# An antibody Fv against a DUF4164 family protein

One glutamate, set in an acidic stretch of helix, was met by both chains of the starting antibody. It belonged to the target, a DUF4164 family protein from the Rhizobium/Agrobacterium group. Every structure and change in binding described here was computed, not measured.

Target sequence: MADEDKDLLDALVRKRVSLVSTVSALTAKALKLAQAISGVDMDILRLELEISRNAPSTQLVQELHESQENAARMRAAHDDCLEEIAAAEEEVADVDRQIAVARQD

Starting Fv: VH: QVQLQESGPGLVKPSETLSLTCTVSGSSLSILGVHWVRQPPGKGLEGLGVIWGSGLTRYNSALMSRVTISKDNSKSQVSLKMSSLTAADTAVYYCARLRRRSSNSVWGQGTTVTVSS VL: DIQMTQSPSSLSASLGDRVTISCSASQGINNYLNWYQQKPDGTVKLLIYYASNRYSGVPSRFSGSGSGTDYTLTISSLQPEDIATYYCQQGNSYPYTFGGGTKLEIK

Folding the sequences together gives this model.
């Protein structure tokens, strides 16, 4: 194996480690977001029930609206994490193919 | 609400480098992935590439030798650079949040770039 | 890269007509298909995401269907404001790719 081929293999392995680290961090973030979304969804349900039992107040309606906007932002962020995880996993598969080719030569 | 706005020169000379900026509001670039898409006159939409929240990039394979996408999270700006311009690069350039699973796809208004002597 | 073939490339229809636009992928895309409307001024807006889900504020006359490689956008009763070019886009694999577009005009 020439020094250039060993350098290529080393770079591919380092790239793989970096990508797997990125997937791991995004997965942890996605889990935290899912947990937070569940909490805000329960707050929304509680506010909806309170409004249905009482005459709607400006404060309750505003609080509900703000909670709904917060849930929407969290869902968007969660989906962004999932989008990047999918992209990074595709790149790991491509790097694995390149490593396999480099080792056979 | 996420909003995207493109800016840059309207006229650029052949062989020069195009430099466009997408200014993002309503979300953090540390999470948001931003795509660049162009449309030559009278033609369809062509994806140029994406930069993800982590900084990971992907490029259209036909253009990847000439295209670089980068960002500055603190300025909420995503940049497109395209080298070795020709008249074929004349197009409307959009930045966009493109999605596979959810309803939060958003497009900028687009900026017209003409490549001419 | 996944190629998206969109048909027809242009379409002329009367007000109130039912309009159908087809989009075919070179491989399965698992319902990761979006439909966009581009108005004559160049503005691009999401209509349908994940093959069949209508985006908020999109009129109910717009619907999407399909699976695997074959997808359809339907406008049940054509209105004057529907003059636009329509694009499909696959989100299954990077790079995301677009159909060639369907220019819709009213007779």
């Amino acid at each position: 194996m020439a020094d250039e081929d060993k350098d290529l293999l080393d770079a591919l392995v380092r790239k793989r480690v970096s990508l797997v680290s990125t997937v791991s961090a995004l997965t942890a973030k996605a889990l935290k977001l899912a947990q937070a979304i569940s909490g805000v969804d329960m707050d929304i349900l509680r506010l909806e029930l309170e409004i249905s039992r009482n005459a709607p107040s400006t404060q309750l309606v505003q609080e509900l609206h703000e909670s709904q906007e917060n849930a929407a932002r969290m869902r968007a962020a969660h989906d962004d994490c999932l989008e990047e995880i999918a992209a990074a996993e595709e790149e790991v598969a491509d790097v694995d193919r390149q490593i396999a080719v480099a080792r056979q030569d | 609400q996420v909003q995207l706005q493109e800016s840059g020169p309207g006229l650029v000379k052949p062989s020069e480098t195009l430099s466009l900026t997408c200014t993002v509001s309503g979300s953090s670039l540390s999470i948001l992935g931003v795509h660049w898409v162009r449309q030559p006159p009278g033609k369809g939409l062509e994806g140029l590439g994406v930069i993800w929240g982590s900084g990971l990039t992907r490029y259209n394979s036909a253009l990847m030798s000439r295209v670089t996408i980068s960002k500055d999270n603190s300025k909420s700006q995503v940049s497109l650079k395209m080298s070795s311009l020709t008249a074929a690069d004349t197009a409307v350039y959009y930045c966009a949040r493109l999605r596979r699973r959810s309803s939060n796809s958003v497009w900028g208004q687009g900026t017209t770039v003409t490549v001419s002597s | 890269d996944i190629q998206m073939t969109q048909s027809p490339s242009s379409l002329s229809a009367s007000l109130g007509d039912r309009v159908t636009i087809s989009c075919s992928a070179s491989q399965g895309i698992n319902n990761y298909l979006n439909w966009y409307q581009q108005k004559p001024d160049g503005t691009v807006k999401l209509l349908i995401y994940y093959a069949s889900n209508r985006y908020s504020g999109v009129p109910s006359r717009f619907s999407g269907s399909g699976s695997g490689t074959d997808y359809t956008l339907t406008i049940s009763s054509l209105q004057p404001e529907d003059i636009a070019t329509y694009y499909c886009q696959q989100g299954n694999s990077y790079p995301y790719t677009f159909g060639g577009g369907t220019k819709l005009e009213i007779k």

Binder residues are marked HC (heavy chain) or LC (light chain) and numbered sequentially along each chain. Unmarked residues, such as that glutamate, E83, are the target's. Each step was made on the reference, the best design up to that point, and compared with it.

## The acidic helix from D79 to E90

Step 1 replaced S with P at LC position 93, where the serine only grazed E90. Against the reference, this was a predicted tie on binding, and it was set aside. Proline stayed just as peripheral, although LC Y94 came to rest against E90. The side chain at LC 93 probably mattered little.

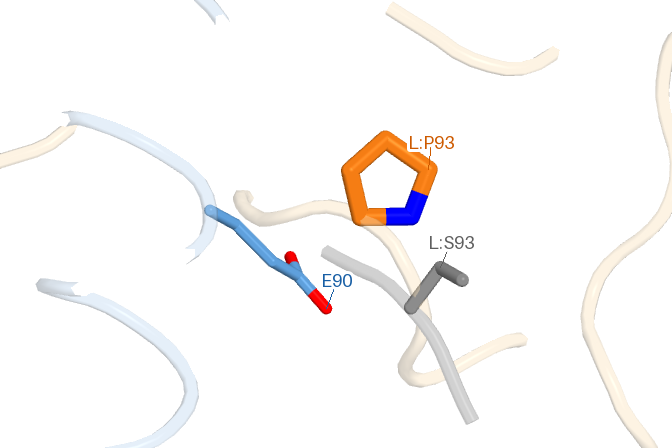
S to P at LC 93 beside E90, with the old side chain in gray, the new one in orange and target residues in blue. Throughout, dashed lines are the polar contacts of just the one model drawn; the text counts only contacts that most of the models share.

Step 2 made two HC replacements, R to Y at positions 97 and 101. HC R97 had formed a salt bridge with D80, while HC R101 brushed E83. The modelled result was essentially no change in binding, so the reference stood. HC Y97 lay against D80 and hydrogen-bonded to it, HC Y101 leaned on L82 and E83, and HC R58 reached D94. These contacts may have offset the lost charge pair.

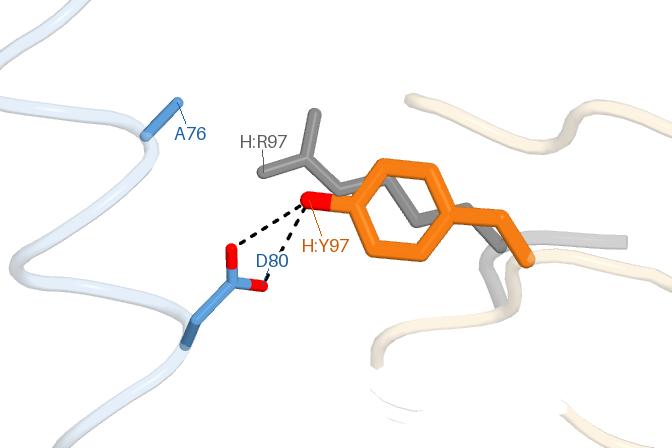
R to Y at HC 97, with A76 and D80.

Step 3 changed the HC by W to D at position 52, L to Y at 56 and R to K at 99. The tryptophan had covered E83, E84 and A87, the leucine had touched A88, and the arginine had paired with D79 and D80. The predicted complex was weaker, and the set was dropped. The Fv adopted a different pose, with HC Y56 on A72 and R75, HC K99 bridging D79 and E83, and HC D52 hardly engaged. Trading a ring for a negative charge beside glutamates was a plausible cause, though not an isolated one.

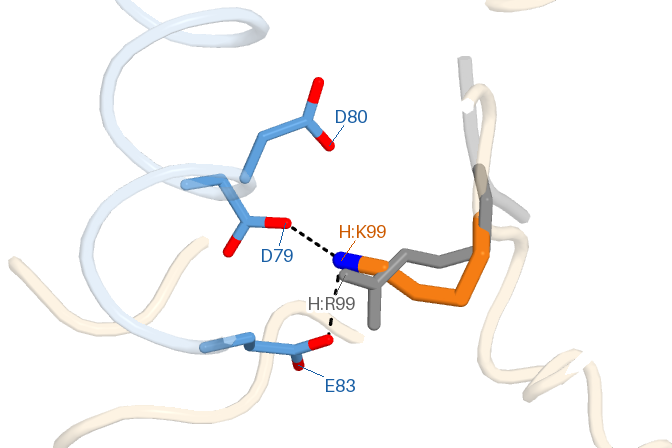
R to K at HC 99, with D79, D80 and E83, the old binder overlaid on the new pose.

## K29, A87 and the surrounding glutamates

Step 4 combined I to N at HC position 31, W to F at HC 52 and Y to W at LC 96. The isoleucine had rested on A77 and D80, the tryptophan on E83, E84 and A87, and the tyrosine had hydrogen-bonded to E83. Together the replacements increased predicted affinity, and this design became the reference. HC N31 hydrogen-bonded to K29, HC F52 kept E84 and A87, and LC W96 only skimmed E83. HC R58 added contacts with E90 and D94, so better seating along the helix may have helped.

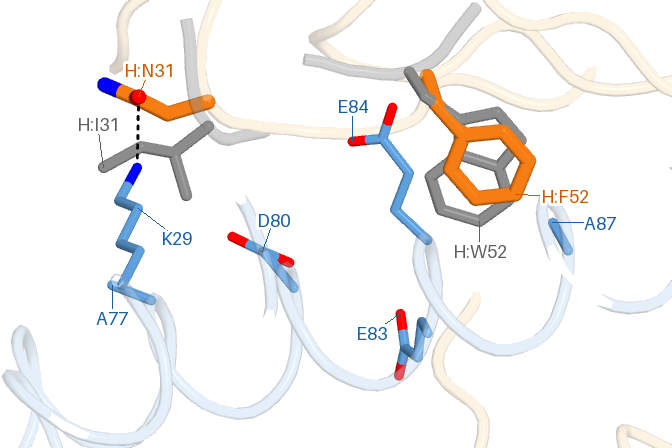
W to F at HC 52 and I to N at HC 31, with K29, A77, D80, E83, E84 and A87.

Step 5 tried F to L at HC position 52, R to Y at HC 58 and S to N at LC 93. The phenylalanine had lain on E84 and A87, the arginine had paired with E90, E91 and D94, and the serine had grazed E90. In the model this hurt binding badly, and nothing was kept. HC L52 lost A87, and HC Y58 touched A87 and E91 but could form no salt bridges. A new hydrogen bond from LC N93 to E90 was apparently poor compensation.

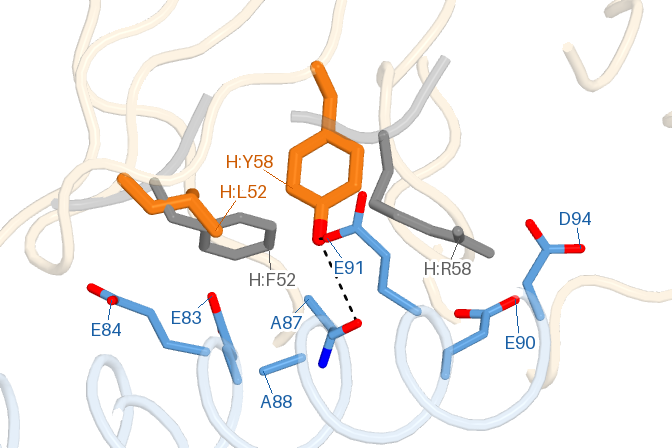
R to Y at HC 58 and F to L at HC 52, with E83, E84, A87, A88, E90, E91 and D94.

Step 6 was N to H at HC position 31, the hydrogen-bonding partner of K29. It likely lost to the reference on binding, so asparagine stayed. Histidine made only faint contact with K29, A77 and D80, and HC R99 lost a hydrogen bond to the A76 backbone. The ring perhaps could not meet the lysine as the smaller amide had.

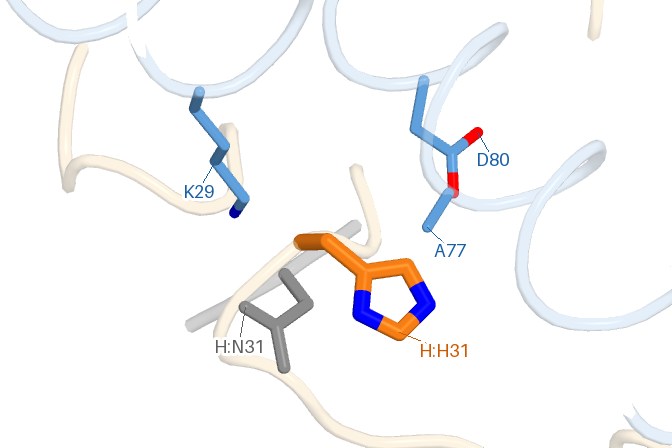
N to H at HC 31, with K29, A77 and D80.

Step 7 was the reversal F to W at HC position 52, over E84 and A87. The computed result was a loss of binding, and phenylalanine was retained. Tryptophan regained E83, but LC Y94 came off A87 and HC R58 no longer lay against E90. The larger ring seemed to disturb its neighbors, suggesting that phenylalanine had contributed to the gain in step 4.

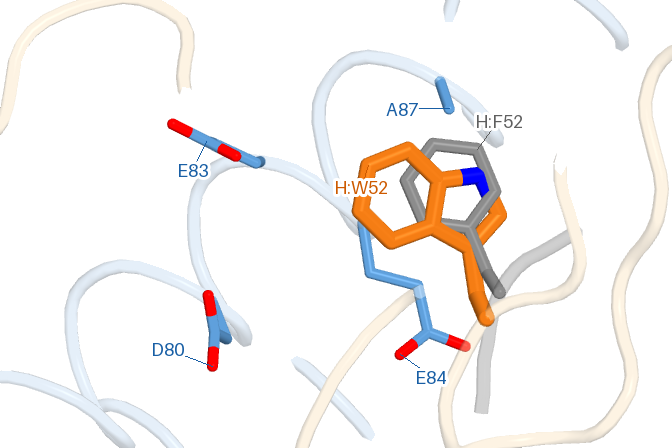
F to W at HC 52, with D80, E83, E84 and A87.

Step 8 made the HC replacements R to Y at position 58, R to F at 100 and S to H at 102. HC R58 had bridged E90, E91 and D94, HC R100 had held E83 through packing and a backbone hydrogen bond, and HC S102 had brushed D79. The complex was predicted to be far weaker, and the reference stood. The model could not place this Fv reliably, so no new contacts could be read. Removing two positive charges facing an acidic surface was a possible explanation.

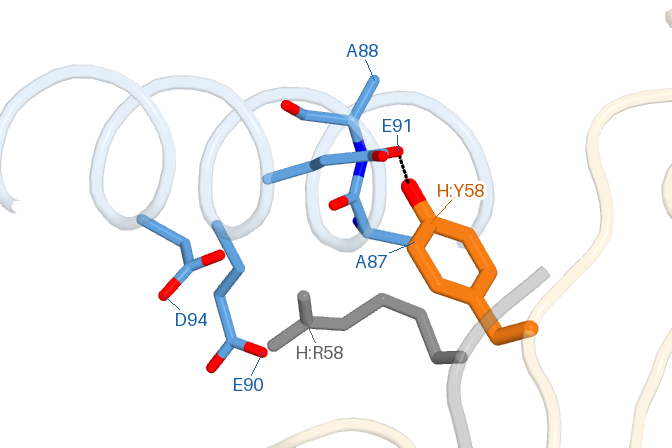
R to Y at HC 58, with A87, A88, E90, E91 and D94.

Step 9 changed F to Y at HC position 52 and S to Y at HC 54. The phenylalanine had covered E84 and A87, and the serine had hydrogen-bonded to E84 through both side chain and backbone. The pair decreased predicted affinity and was discarded. HC Y52 kept the same partners, while HC Y54 spread over T22, L26, E84 and A88 but kept only the backbone bond. The added surface may not have repaid that loss, or LC Y94 leaving A87.

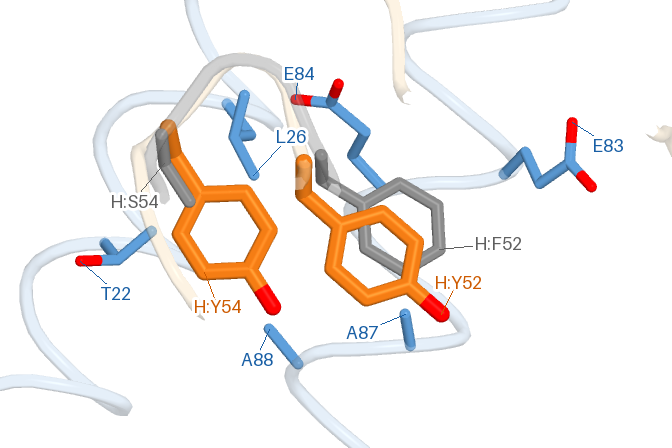
S to Y at HC 54 and F to Y at HC 52, with T22, L26, E83, E84, A87 and A88.

## The light-chain CDR3

Step 10 was S to F at LC position 93, at the edge of E90. The change seemed to do little to modelled binding, and serine stayed. Like proline, phenylalanine scarcely reached E90, again suggesting a position on the margin of the interface.

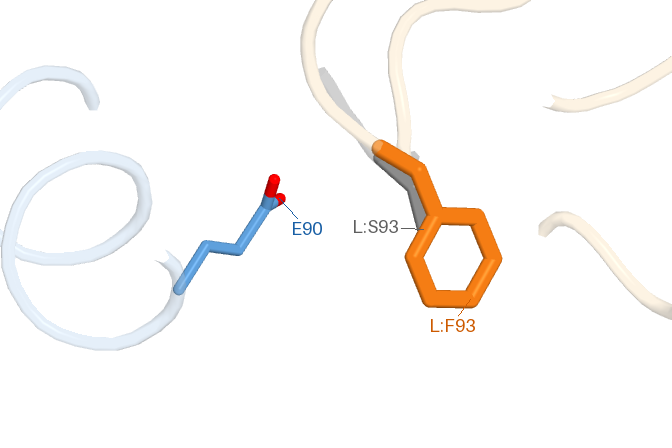
S to F at LC 93, beside E90.

Step 11 combined F to Y at HC position 52, G to L at LC 91 and W to Y at LC 96. The phenylalanine had sat on E84 and A87, the glycine had no lasting contact, and the tryptophan had skimmed E83. This likely tied with the reference on binding and was not carried forward. HC Y52 again kept its partners, and neither new LC residue engaged the target steadily. Tyrosine at HC 52 thus looked tolerable in this company, pointing tentatively to HC Y54 as the problem in step 9.

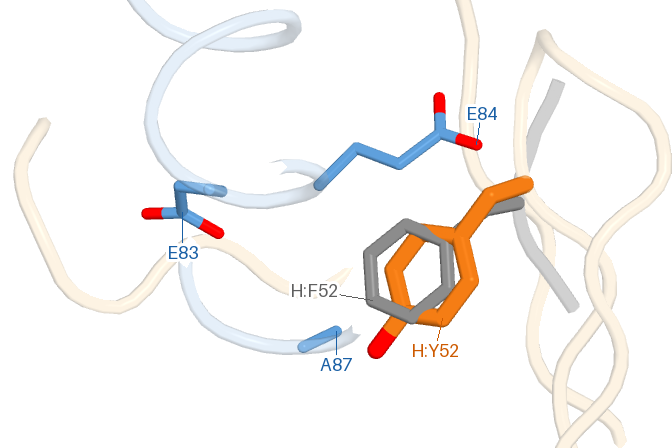
F to Y at HC 52, with E83, E84 and A87.

## The rim near A76 and D80

Step 12 made the HC replacements L to I at position 32 and S to H at 105. The leucine had grazed D80, and the serine had no stable contact. The predicted result was an improvement in binding, and this became the reference. HC I32 still only grazed D80 and HC H105 stayed clear of the target, so the contacts did not explain the gain.

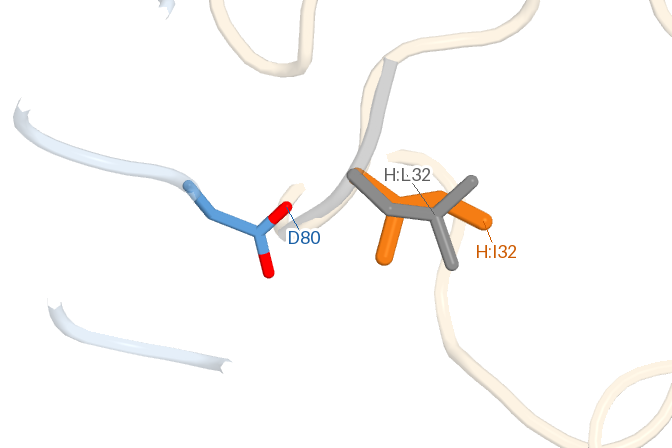
L to I at HC 32, beside D80.

Step 13 was N to D at HC position 104, which lightly touched A76. The modelled complex was tighter, and the aspartate joined the reference. Its own contact remained faint, but HC R101 gained a salt bridge to D79 and HC S102 a hydrogen bond to it. The new charge may have acted indirectly, by organizing this arginine-rich loop.

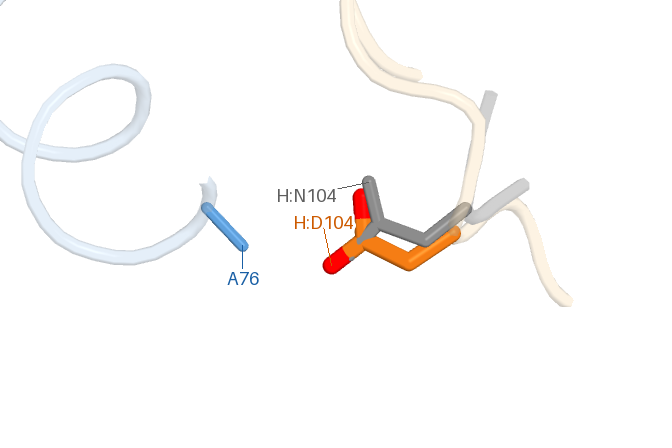
N to D at HC 104, beside A76.

Step 14 changed N to G at HC position 31 and G to L at HC 33. By then the asparagine only brushed K29 and D80, and the glycine brushed D80. The pair sharply decreased predicted affinity and was rejected. HC G31 lost contact and HC L33 just reached E83, while HC S102 lost its hydrogen bond to D79 and LC Y94 lost those to the E83 backbone and E90. Moving the glycine and adding bulk may have unsettled the neighboring loops.

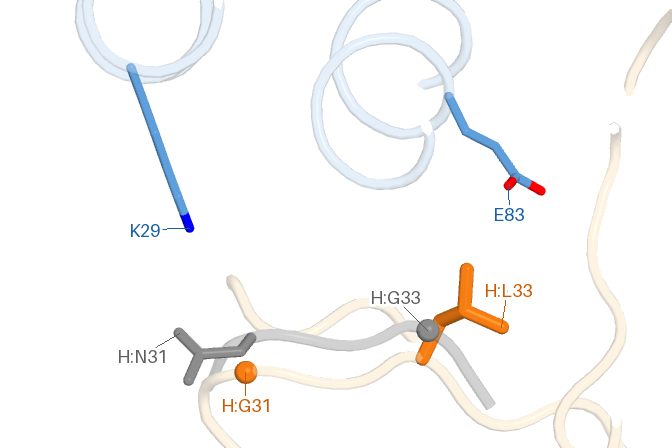
N to G at HC 31 and G to L at HC 33, with K29 and E83.

## The E90, E91 and D94 cluster

Step 15 was R to Y at HC position 58 alone, where the arginine paired with all of this cluster. The change hurt predicted binding badly, and arginine stayed. Tyrosine hydrogen-bonded to E91 and the backbone of A87 and A88, but the salt bridges vanished and HC L56 came off A87, A88 and E91. A neutral ring apparently could not substitute for the charge, which probably also explained much of steps 5 and 8.

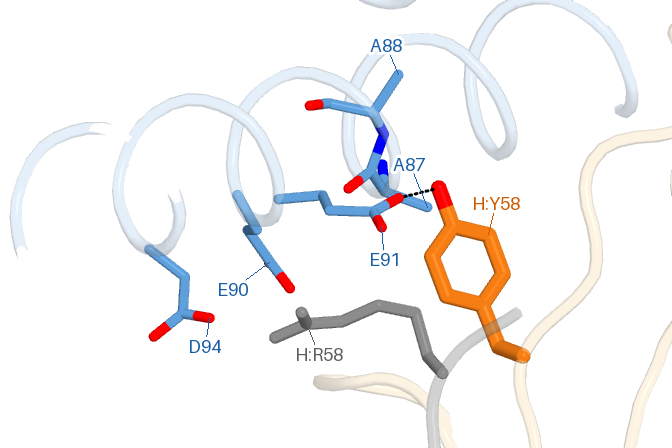
R to Y at HC 58, with A87, A88, E90, E91 and D94.

## What the target wants from a binder

The best design came from step 13 and carried HC N31, I32, F52, D104 and H105 with LC W96. It had a confidently modelled interface and was predicted to bind far better than the start.

Final Fv: VH: QVQLQESGPGLVKPSETLSLTCTVSGSSLSNIGVHWVRQPPGKGLEGLGVIFGSGLTRYNSALMSRVTISKDNSKSQVSLKMSSLTAADTAVYYCARLRRRSSDHVWGQGTTVTVSS VL: DIQMTQSPSSLSASLGDRVTISCSASQGINNYLNWYQQKPDGTVKLLIYYASNRYSGVPSRFSGSGSGTDYTLTISSLQPEDIATYYCQQGNSYPWTFGGGTKLEIK

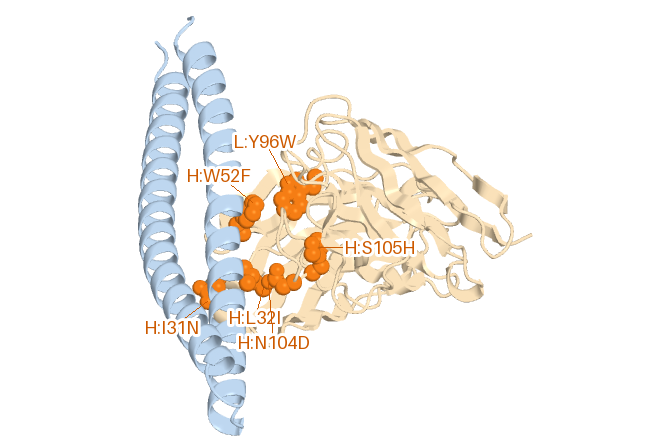
The whole final complex, with the target in pale blue, the binder in pale orange and side chains that differ from the start as orange spheres.

The predictions favored positive charge along the acidic helix, most clearly arginine at HC 58 against E90, E91 and D94. HC R97, R99, R100 and R101 covered D79, D80 and E83, although tyrosines at HC 97 and 101 were tolerated together. Between these patches, the small side chains of A87 and A88 left room for nonpolar packing by HC F52, HC L56 and LC Y94, with LC W96 against E83. Small polar residues suited HC 54, facing E84, and HC 102, facing D79. LC 93 was permissive, and the rim residues HC I32, D104 and H105 were worth keeping despite little direct contact.

The predictions disfavored tyrosine at HC 58, tryptophan at HC 52 and histidine at HC 31. Aspartate or leucine at HC 52, tyrosine at HC 54, and HC G31 with HC L33 also called for caution, though each was seen only in combination.